# Designing a nanobody against a Calocera DUF7330 protein

The target is a DUF7330 domain-containing protein from Calocera: MPISVSAESHNGSVTVLLPPKFTGPLKIEHKNGSVTLYPSLKARTRTLDESSTVRRCWVGEWPGDVEWEGDECFAGSHNGSVRIGFWEGEPVEQQSVGFFKRLFG

The starting nanobody, numbered sequentially along its chain: QVQLVESGGGLVQPGGSLRLSCAASGSVSSIDLMGWYRQAPGEQRESVASMLSSGIADYADSVKGRFTISRDNAKNTVALQMNSLKPEDTAVYYCHAAILSRGVLVKYWGQGTQVTVSS

Predicted complex (target, then binder):
Amino acid sequence: MPISVSAESHNGSVTVLLPPKFTGPLKIEHKNGSVTLYPSLKARTRTLDESSTVRRCWVGEWPGDVEWEGDECFAGSHNGSVRIGFWEGEPVEQQSVGFFKRLFG
Amino acid sequence: QVQLVESGGGLVQPGGSLRLSCAASGSVSSIDLMGWYRQAPGEQRESVASMLSSGIADYADSVKGRFTISRDNAKNTVALQMNSLKPEDTAVYYCHAAILSRGVLVKYWGQGTQVTVSS
């Protein structure tokens, strides 16, 4: 089933960790904070359009000229940082993902 | 939108106590994990304590026996009771909430509250 993610904060930072198979549009809204794409996600992401407050990206393999019915992600913060990556394949400082899986699983 | 608002920070003498509180508000139905991170000047952010909605808690070794985390799932609040405070506990403390849904992990952070333990 397709994933639809909407993660927003006003004054705080937001981190979104996507499954490695995620494919689809990524819309990032930011105003007074930074945007960081973690290395593995960044390597599979292309920027389609960018303004001072919005970055529209595509993650994964482009499907061509078909209507998209797959995954989608929206992430944003007004005053905080926005960080997006995969929950696997990112740098070691992503230890909280492993911790969370251990506690949840 | 989800907002995390911390309170309860301040200045305290070594050996003293503080209680941090955090409330999550906005468009959130349930939060799988709530907890606390801290960051001292010049250091990396580290996990202090966390609690699953089931009540299972985890603590950093440096705070075990001194800090106690608790949650109220109905109110989406988390608290950290900090006893026997040491100068090494001086840091900005951040409320943290995590939601795992359909293989996506979303983490929210508060703006932080300063805790200073001054000898």
């Amino acid at each position: 089933m397709p994933i639809s993610v909407s993660a927003e904060s006003h004054n705080g930072s937001v981190t979104v960790l996507l499954p490695p198979k995620f494919t689809g549009p990524l819309k990032i809204e930011h105003k007074n904070g930074s945007v960081t794409l973690y290395p593995s996600l960044k390597a599979r992401t292309r920027t389609l359009d960018e303004s001072s407050t919005v970055r529209r990206c595509w993650v994964g393999e482009w499907p061509g000229d078909v209507e998209w019915e797959g995954d989608e992600c929206f992430a944003g913060s007004h005053n905080g940082s926005v960080r997006i990556g995969f929950w696997e394949g990112e740098p070691v400082e992503q230890q909280s993902v492993g911790f969370f899986k251990r506690l949840f699983g | 939108q989800v907002q995390l608002v911390e309170s309860g920070g301040g200045l305290v003498q070594p050996g003293g106590s503080l209680r941090l509180s955090c409330a999550a508000s906005g468009s959130v139905s349930s939060i799988d994990l709530m907890g606390w991170y801290r960051q001292a000047p010049g250091e990396q952010r580290e996990s202090v304590a966390s609690m699953l909605s089931s009540g299972i808690a985890d603590y950093a070794d440096s705070v075990k026996g001194r800090f106690t985390i608790s949650r109220d799932n109905a109110k989406n609040t988390v608290a950290l009771q900090m006893n026997s405070l040491k100068p090494e506990d001086t840091a900005v403390y951040y409320c943290h909430a995590a939601i795992l849904s359909r293989g996506v992990l979303v983490k929210y952070w508060g703006q932080g509250t300063q805790v200073t333990v001054s000898s």

All structures and binding outcomes here are predictions from modeled interfaces, not measurements.

1. What does V106W do in the nanobody's CDR3 loop? It brings a large predicted loss. The original valine rests against target strand residues A7 and V16, while the tryptophan version cannot be placed reliably. The site probably lacks room for so large a ring.

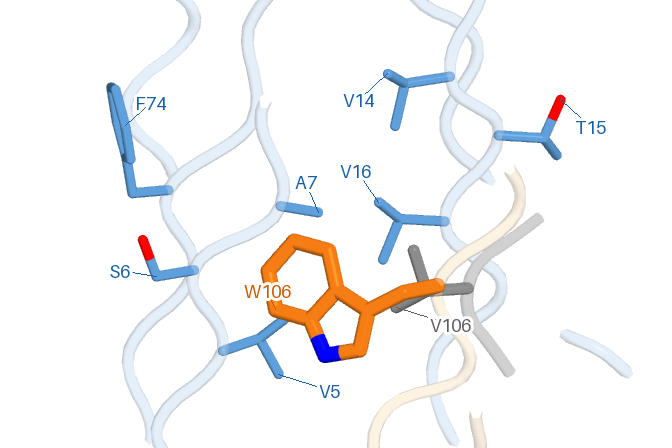
V106W overlaid on the earlier pose near target A7 and V16, with the old side chain gray, the new one orange and the target blue. Dashes in these pictures mark polar contacts in a single prediction; some don't hold up in repeat predictions, and the text doesn't count them.

2. How does L52F fare in CDR2? It is predicted to be deleterious. Leucine touches L103 in the target's helix, whereas phenylalanine meets target F104. Binder L33 and D58 also lose their helix contacts, suggesting that the ring disturbs the surrounding fit.

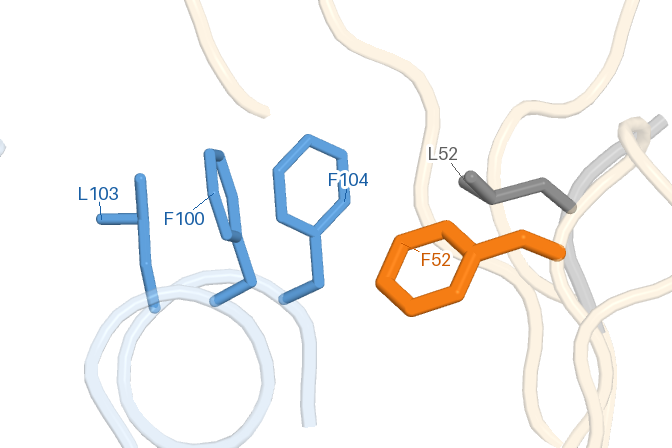
L52F beside target F100, L103 and F104.

3. What happens with Y108R in CDR3? The predicted loss is large. Tyrosine lies against target V14, and with arginine no dependable binding arrangement emerges. A flexible, charged side chain seems a poor substitute for a ring covering a nonpolar strand residue.

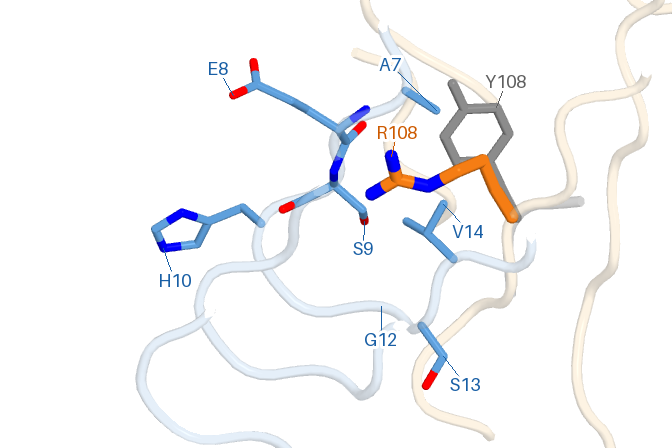
Y108R overlaid on the earlier pose near target A7, S13 and V14.

4. What about V106D and K107I together? This CDR3 pair is predicted to be strongly deleterious, and leaves the pose uncertain. Aspartate puts a charge where valine met target A7 and V16, while isoleucine cannot make lysine's hydrogen bond to target S96. Burying the charge is a plausible cost, but the two effects cannot be separated.

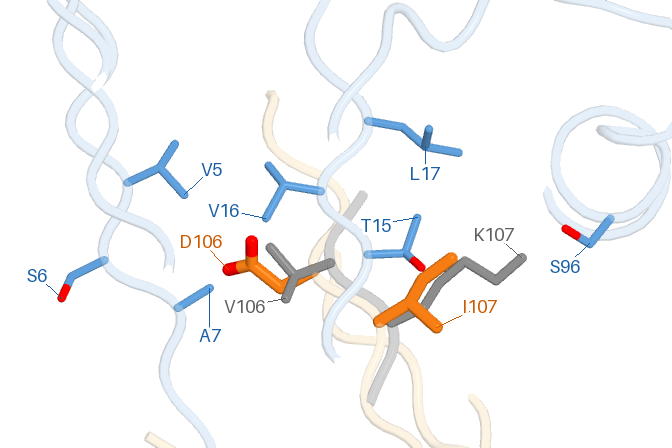
V106D and K107I overlaid on the earlier pose near target A7, T15, V16 and S96.

5. Where do V104L and L105N take the design? To a large predicted loss, with no trustworthy pose. In the starting CDR3, V104 nestles among target I3, V5 and L18, while L105 touches target L17 and F100. One change reshapes a nonpolar contact and the other makes one polar, so either could be responsible.

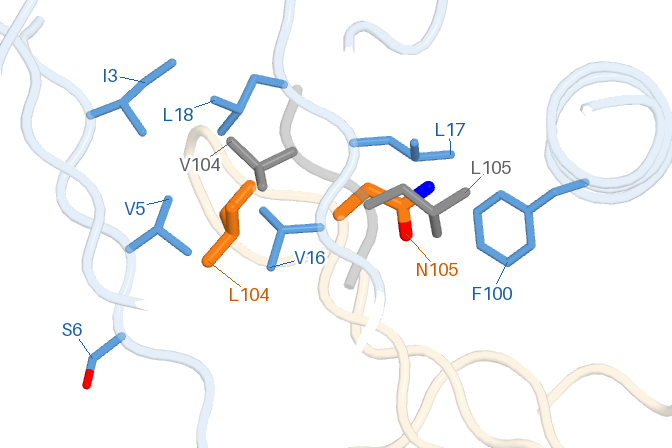
V104L and L105N overlaid on the earlier pose near target I3, V5, L17, L18 and F100.

6. What comes of pairing L52H in CDR2 with L100A in CDR3? A predicted gain, which makes this the working design. Histidine gives up leucine's contact with target L103 and finds no stable partner in this model. Alanine keeps target F104 but releases W87 and F100, and binder V104 reaches target P19. These mostly reduced contacts do not explain the gain, and neither change can take sole credit.

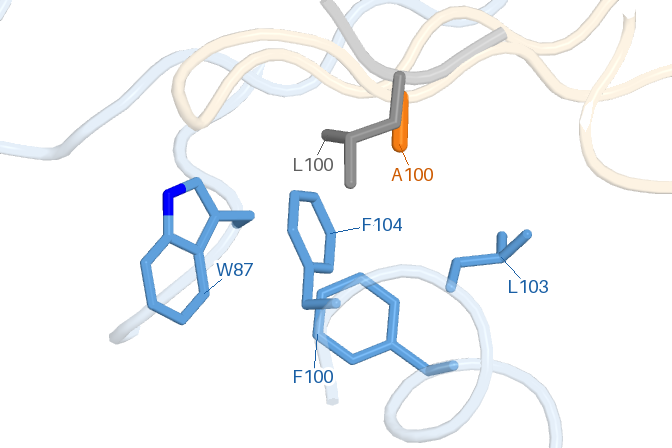
L100A beside target W87, F100, L103 and F104.

7. How does K107Q affect CDR3? It is predicted to be beneficial and joins the working design. Like lysine, glutamine touches target T15 and pairs with its backbone. The new contacts lie elsewhere: binder Y37 hydrogen-bonds to target Q95, binder I56 meets target R102, and binder A100 meets target L103. The uncharged side chain may help indirectly, by letting the helix settle differently.

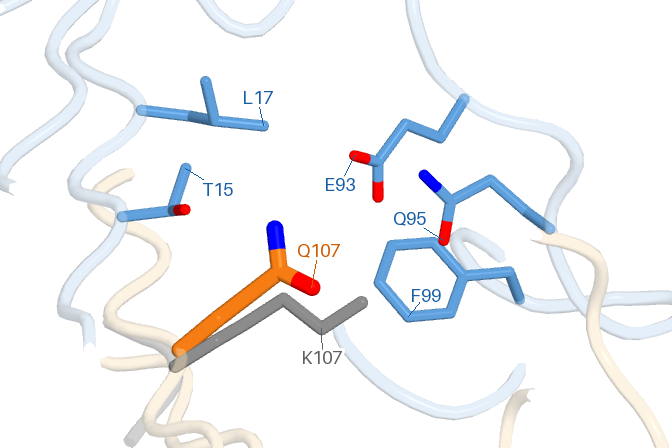
K107Q beside target T15, L17, Q95 and F99.

8. What do V106W and Y108T do in combination? They produce a large predicted loss. Valine's contact with target A7 and tyrosine's with target V14 give way to a complex too uncertain to interpret. V106W was already damaging alone, so this says little about threonine.

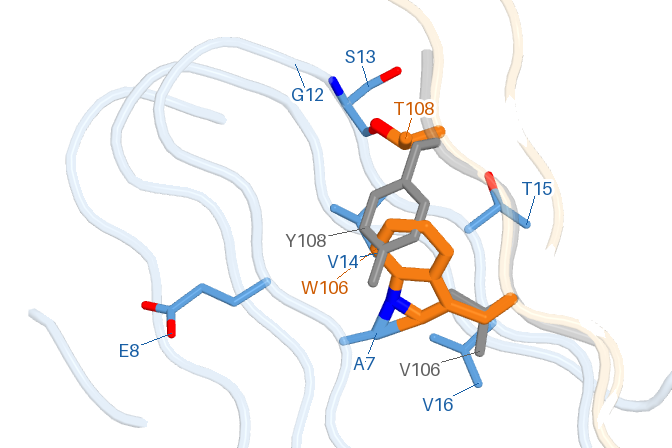
V106W and Y108T near target A7, V14 and V16.

9. And Y108S by itself? This is predicted to be highly deleterious. Where tyrosine covered target V14, serine only grazes S13 and V14, and binder V2 loses its hydrogen bond to target S9. Binder D32 and L33 gain contact with target F100, but that apparently cannot make up for the missing ring.

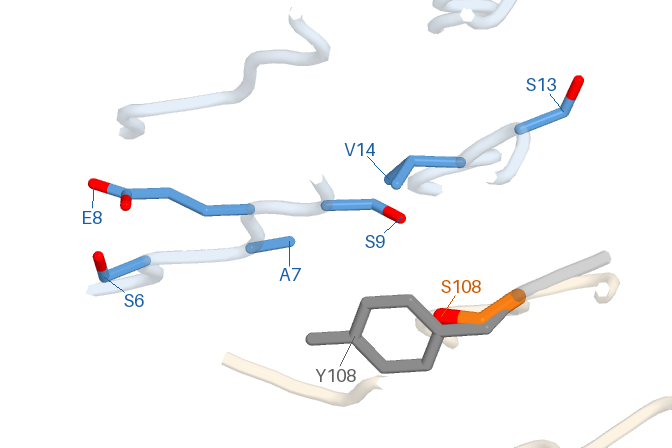
Y108S beside target A7, S9, S13 and V14.

10. What is the effect of D58N in CDR2? It is predicted to be neutral, so the working design stays. Aspartate forms a salt bridge with target R102, while uncharged asparagine has no lasting contact. The bridge may be worth little, or new contacts from binder L33, A98 and A100 to target F100 may offset its loss.

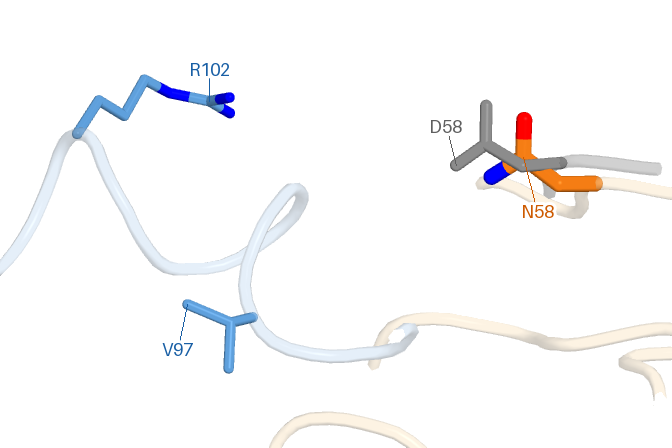
D58N beside target V97 and R102.

11. How does CDR1 respond to L33R? Predicted binding is about the same, and the change is not kept. Arginine preserves leucine's contact with target F99, presumably through its long nonpolar stem. It also brings a positive charge close to target R102, with no evident net penalty.

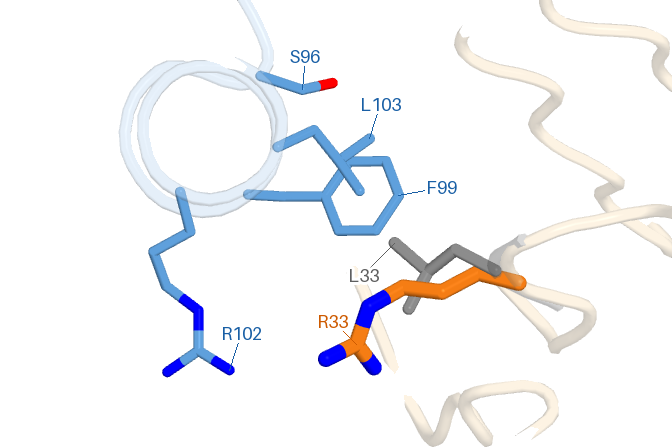
L33R beside target F99, R102 and L103.

12. What follows from H52F in CDR2? A predicted loss. In the working design, histidine now touches target R102 and hydrogen-bonds to its backbone. Phenylalanine cannot make that bond and holds no consistent contact. It has now trailed both leucine and histidine here, which suggests that a bulky nonpolar ring fits this spot poorly.

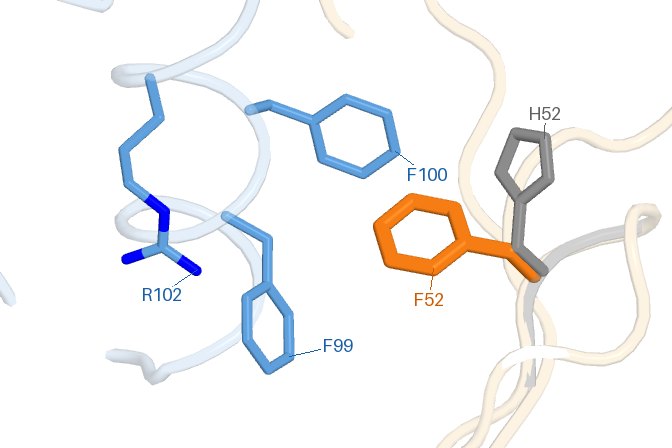
H52F beside target F99, F100 and R102.

13. What about D58E in CDR2 with L105T in CDR3? The pair is predicted to be neutral and is set aside. Glutamate trades the salt bridge to target R102 for contact with F99. Threonine keeps leucine's contact and backbone pairing with target L17 but loses F99 and L103. The pose shifts, and new contacts from binder D32 and L33 to the helix may compensate.

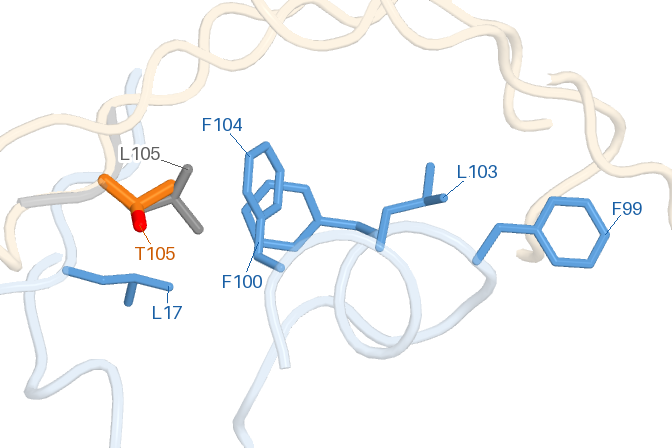
L105T beside target L17, F99 and L103.

14. How do I56V in CDR2 and A100L in CDR3 fare? They leave predicted binding essentially level, and neither is carried forward. Position 56 switches from target R102 to L103, while the restored leucine touches target W87 and F100 in place of alanine's L103 and F104. Either size at binder position 100 seems workable, though the accompanying change blurs the comparison.

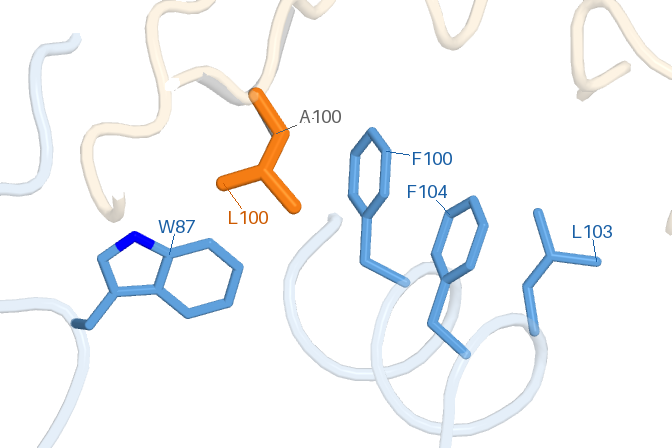
A100L beside target W87, F100, L103 and F104.

15. What does L105I do in CDR3? It gives a predicted gain and enters the working design. Isoleucine retains the backbone pairing with target L17 and the contacts with L17, F99 and L103, then adds F100 and F104. Branching next to the backbone suits an extended strand, and this shape appears to fit better between the target's strand and helix.

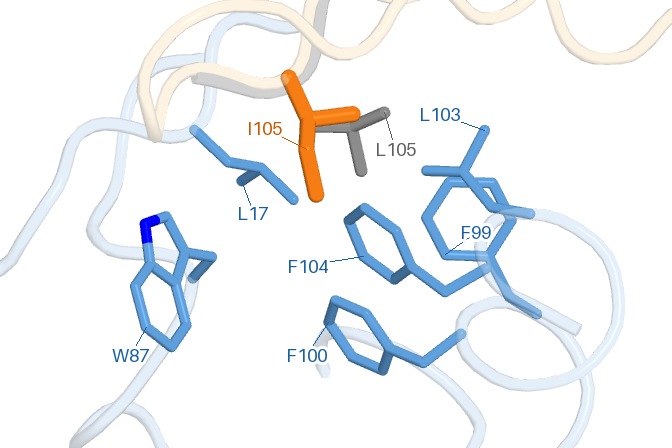
L105I beside target L17, F99, F100, L103 and F104.

16. How does Y108N play out? The result is a large predicted loss. Tyrosine touches target A7 and V14, whereas asparagine hydrogen-bonds to target S9 in a shifted pose. The backbone pairing slips: binder G103 now pairs with target L17 and binder I105 with target T15, while binder V2 loses its bonds to target E8 and S9. The ring may help hold CDR3 in register.

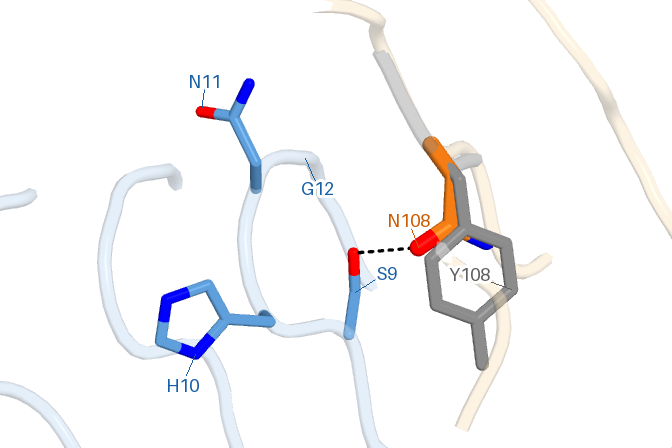
Y108N near target S9, H10, N11 and G12, with the old binder overlaid on the new pose.

17. What happens with V104W in CDR3? It is predicted to be deleterious. Valine contacts target I3, V5 and L18, but tryptophan keeps only I3 and V5. Despite its greater surface, the ring probably cannot settle into this nonpolar patch as valine does.

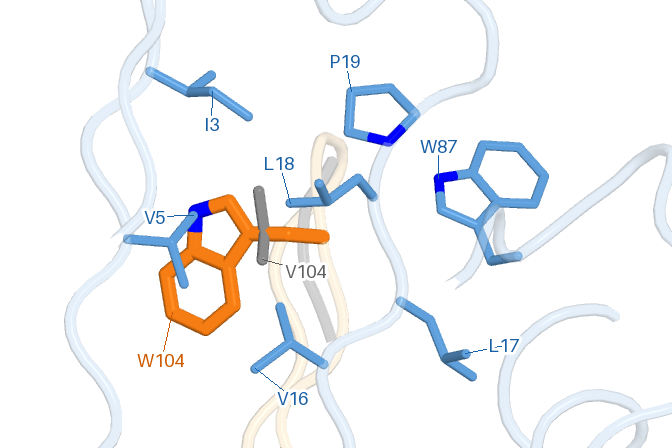
V104W beside target I3, V5 and L18.

The best design carries L52H, L100A, K107Q and L105I. It shows a large predicted gain over the start, and its interface is modeled with confidence.

Its sequence is: QVQLVESGGGLVQPGGSLRLSCAASGSVSSIDLMGWYRQAPGEQRESVASMHSSGIADYADSVKGRFTISRDNAKNTVALQMNSLKPEDTAVYYCHAAIASRGVIVQYWGQGTQVTVSS

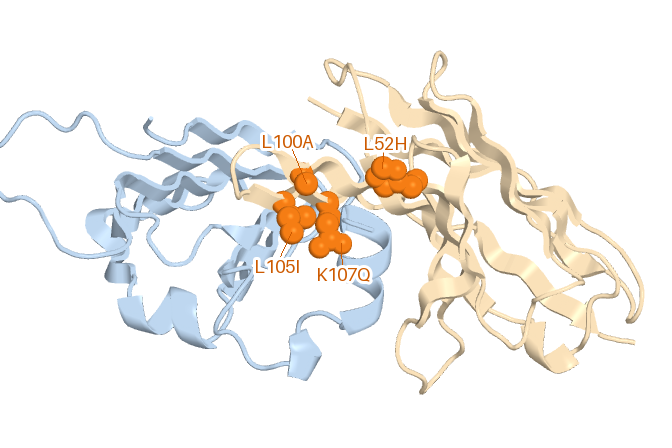
The final complex, with the target pale blue, the binder pale orange and side chains that differ from the start as orange spheres.

The predictions favor a binder that lies along the target's strand, pairing binder positions 105, 107 and 109 with the backbone of target L17, T15 and S13. Binder V2 adds a backbone link to target E8.

Along that stretch, they favor compact valines at binder 104, against target I3, V5 and L18, and at binder 106, against target A7. Tyrosine at 108 covers target A7 and V14. Isoleucine at 105 joins target L17 to the nonpolar helix face of F99, F100, L103 and F104, and glutamine is preferred to lysine at 107.

Around the helix, the models are more forgiving. Histidine at binder 52, which finally hydrogen-bonds to the backbone of target L103, and alanine at 100 are favored as a pair. Binder 33 and 58 tolerate changes in charge, and a salt bridge to target R102 appears optional.

The changes to avoid, by these predictions, are tryptophan at binder 104 or 106, phenylalanine at 52, and small polar or positively charged replacements for Y108. Aspartate at 106 and asparagine at 105 are also suspect, though each was tried only alongside another change.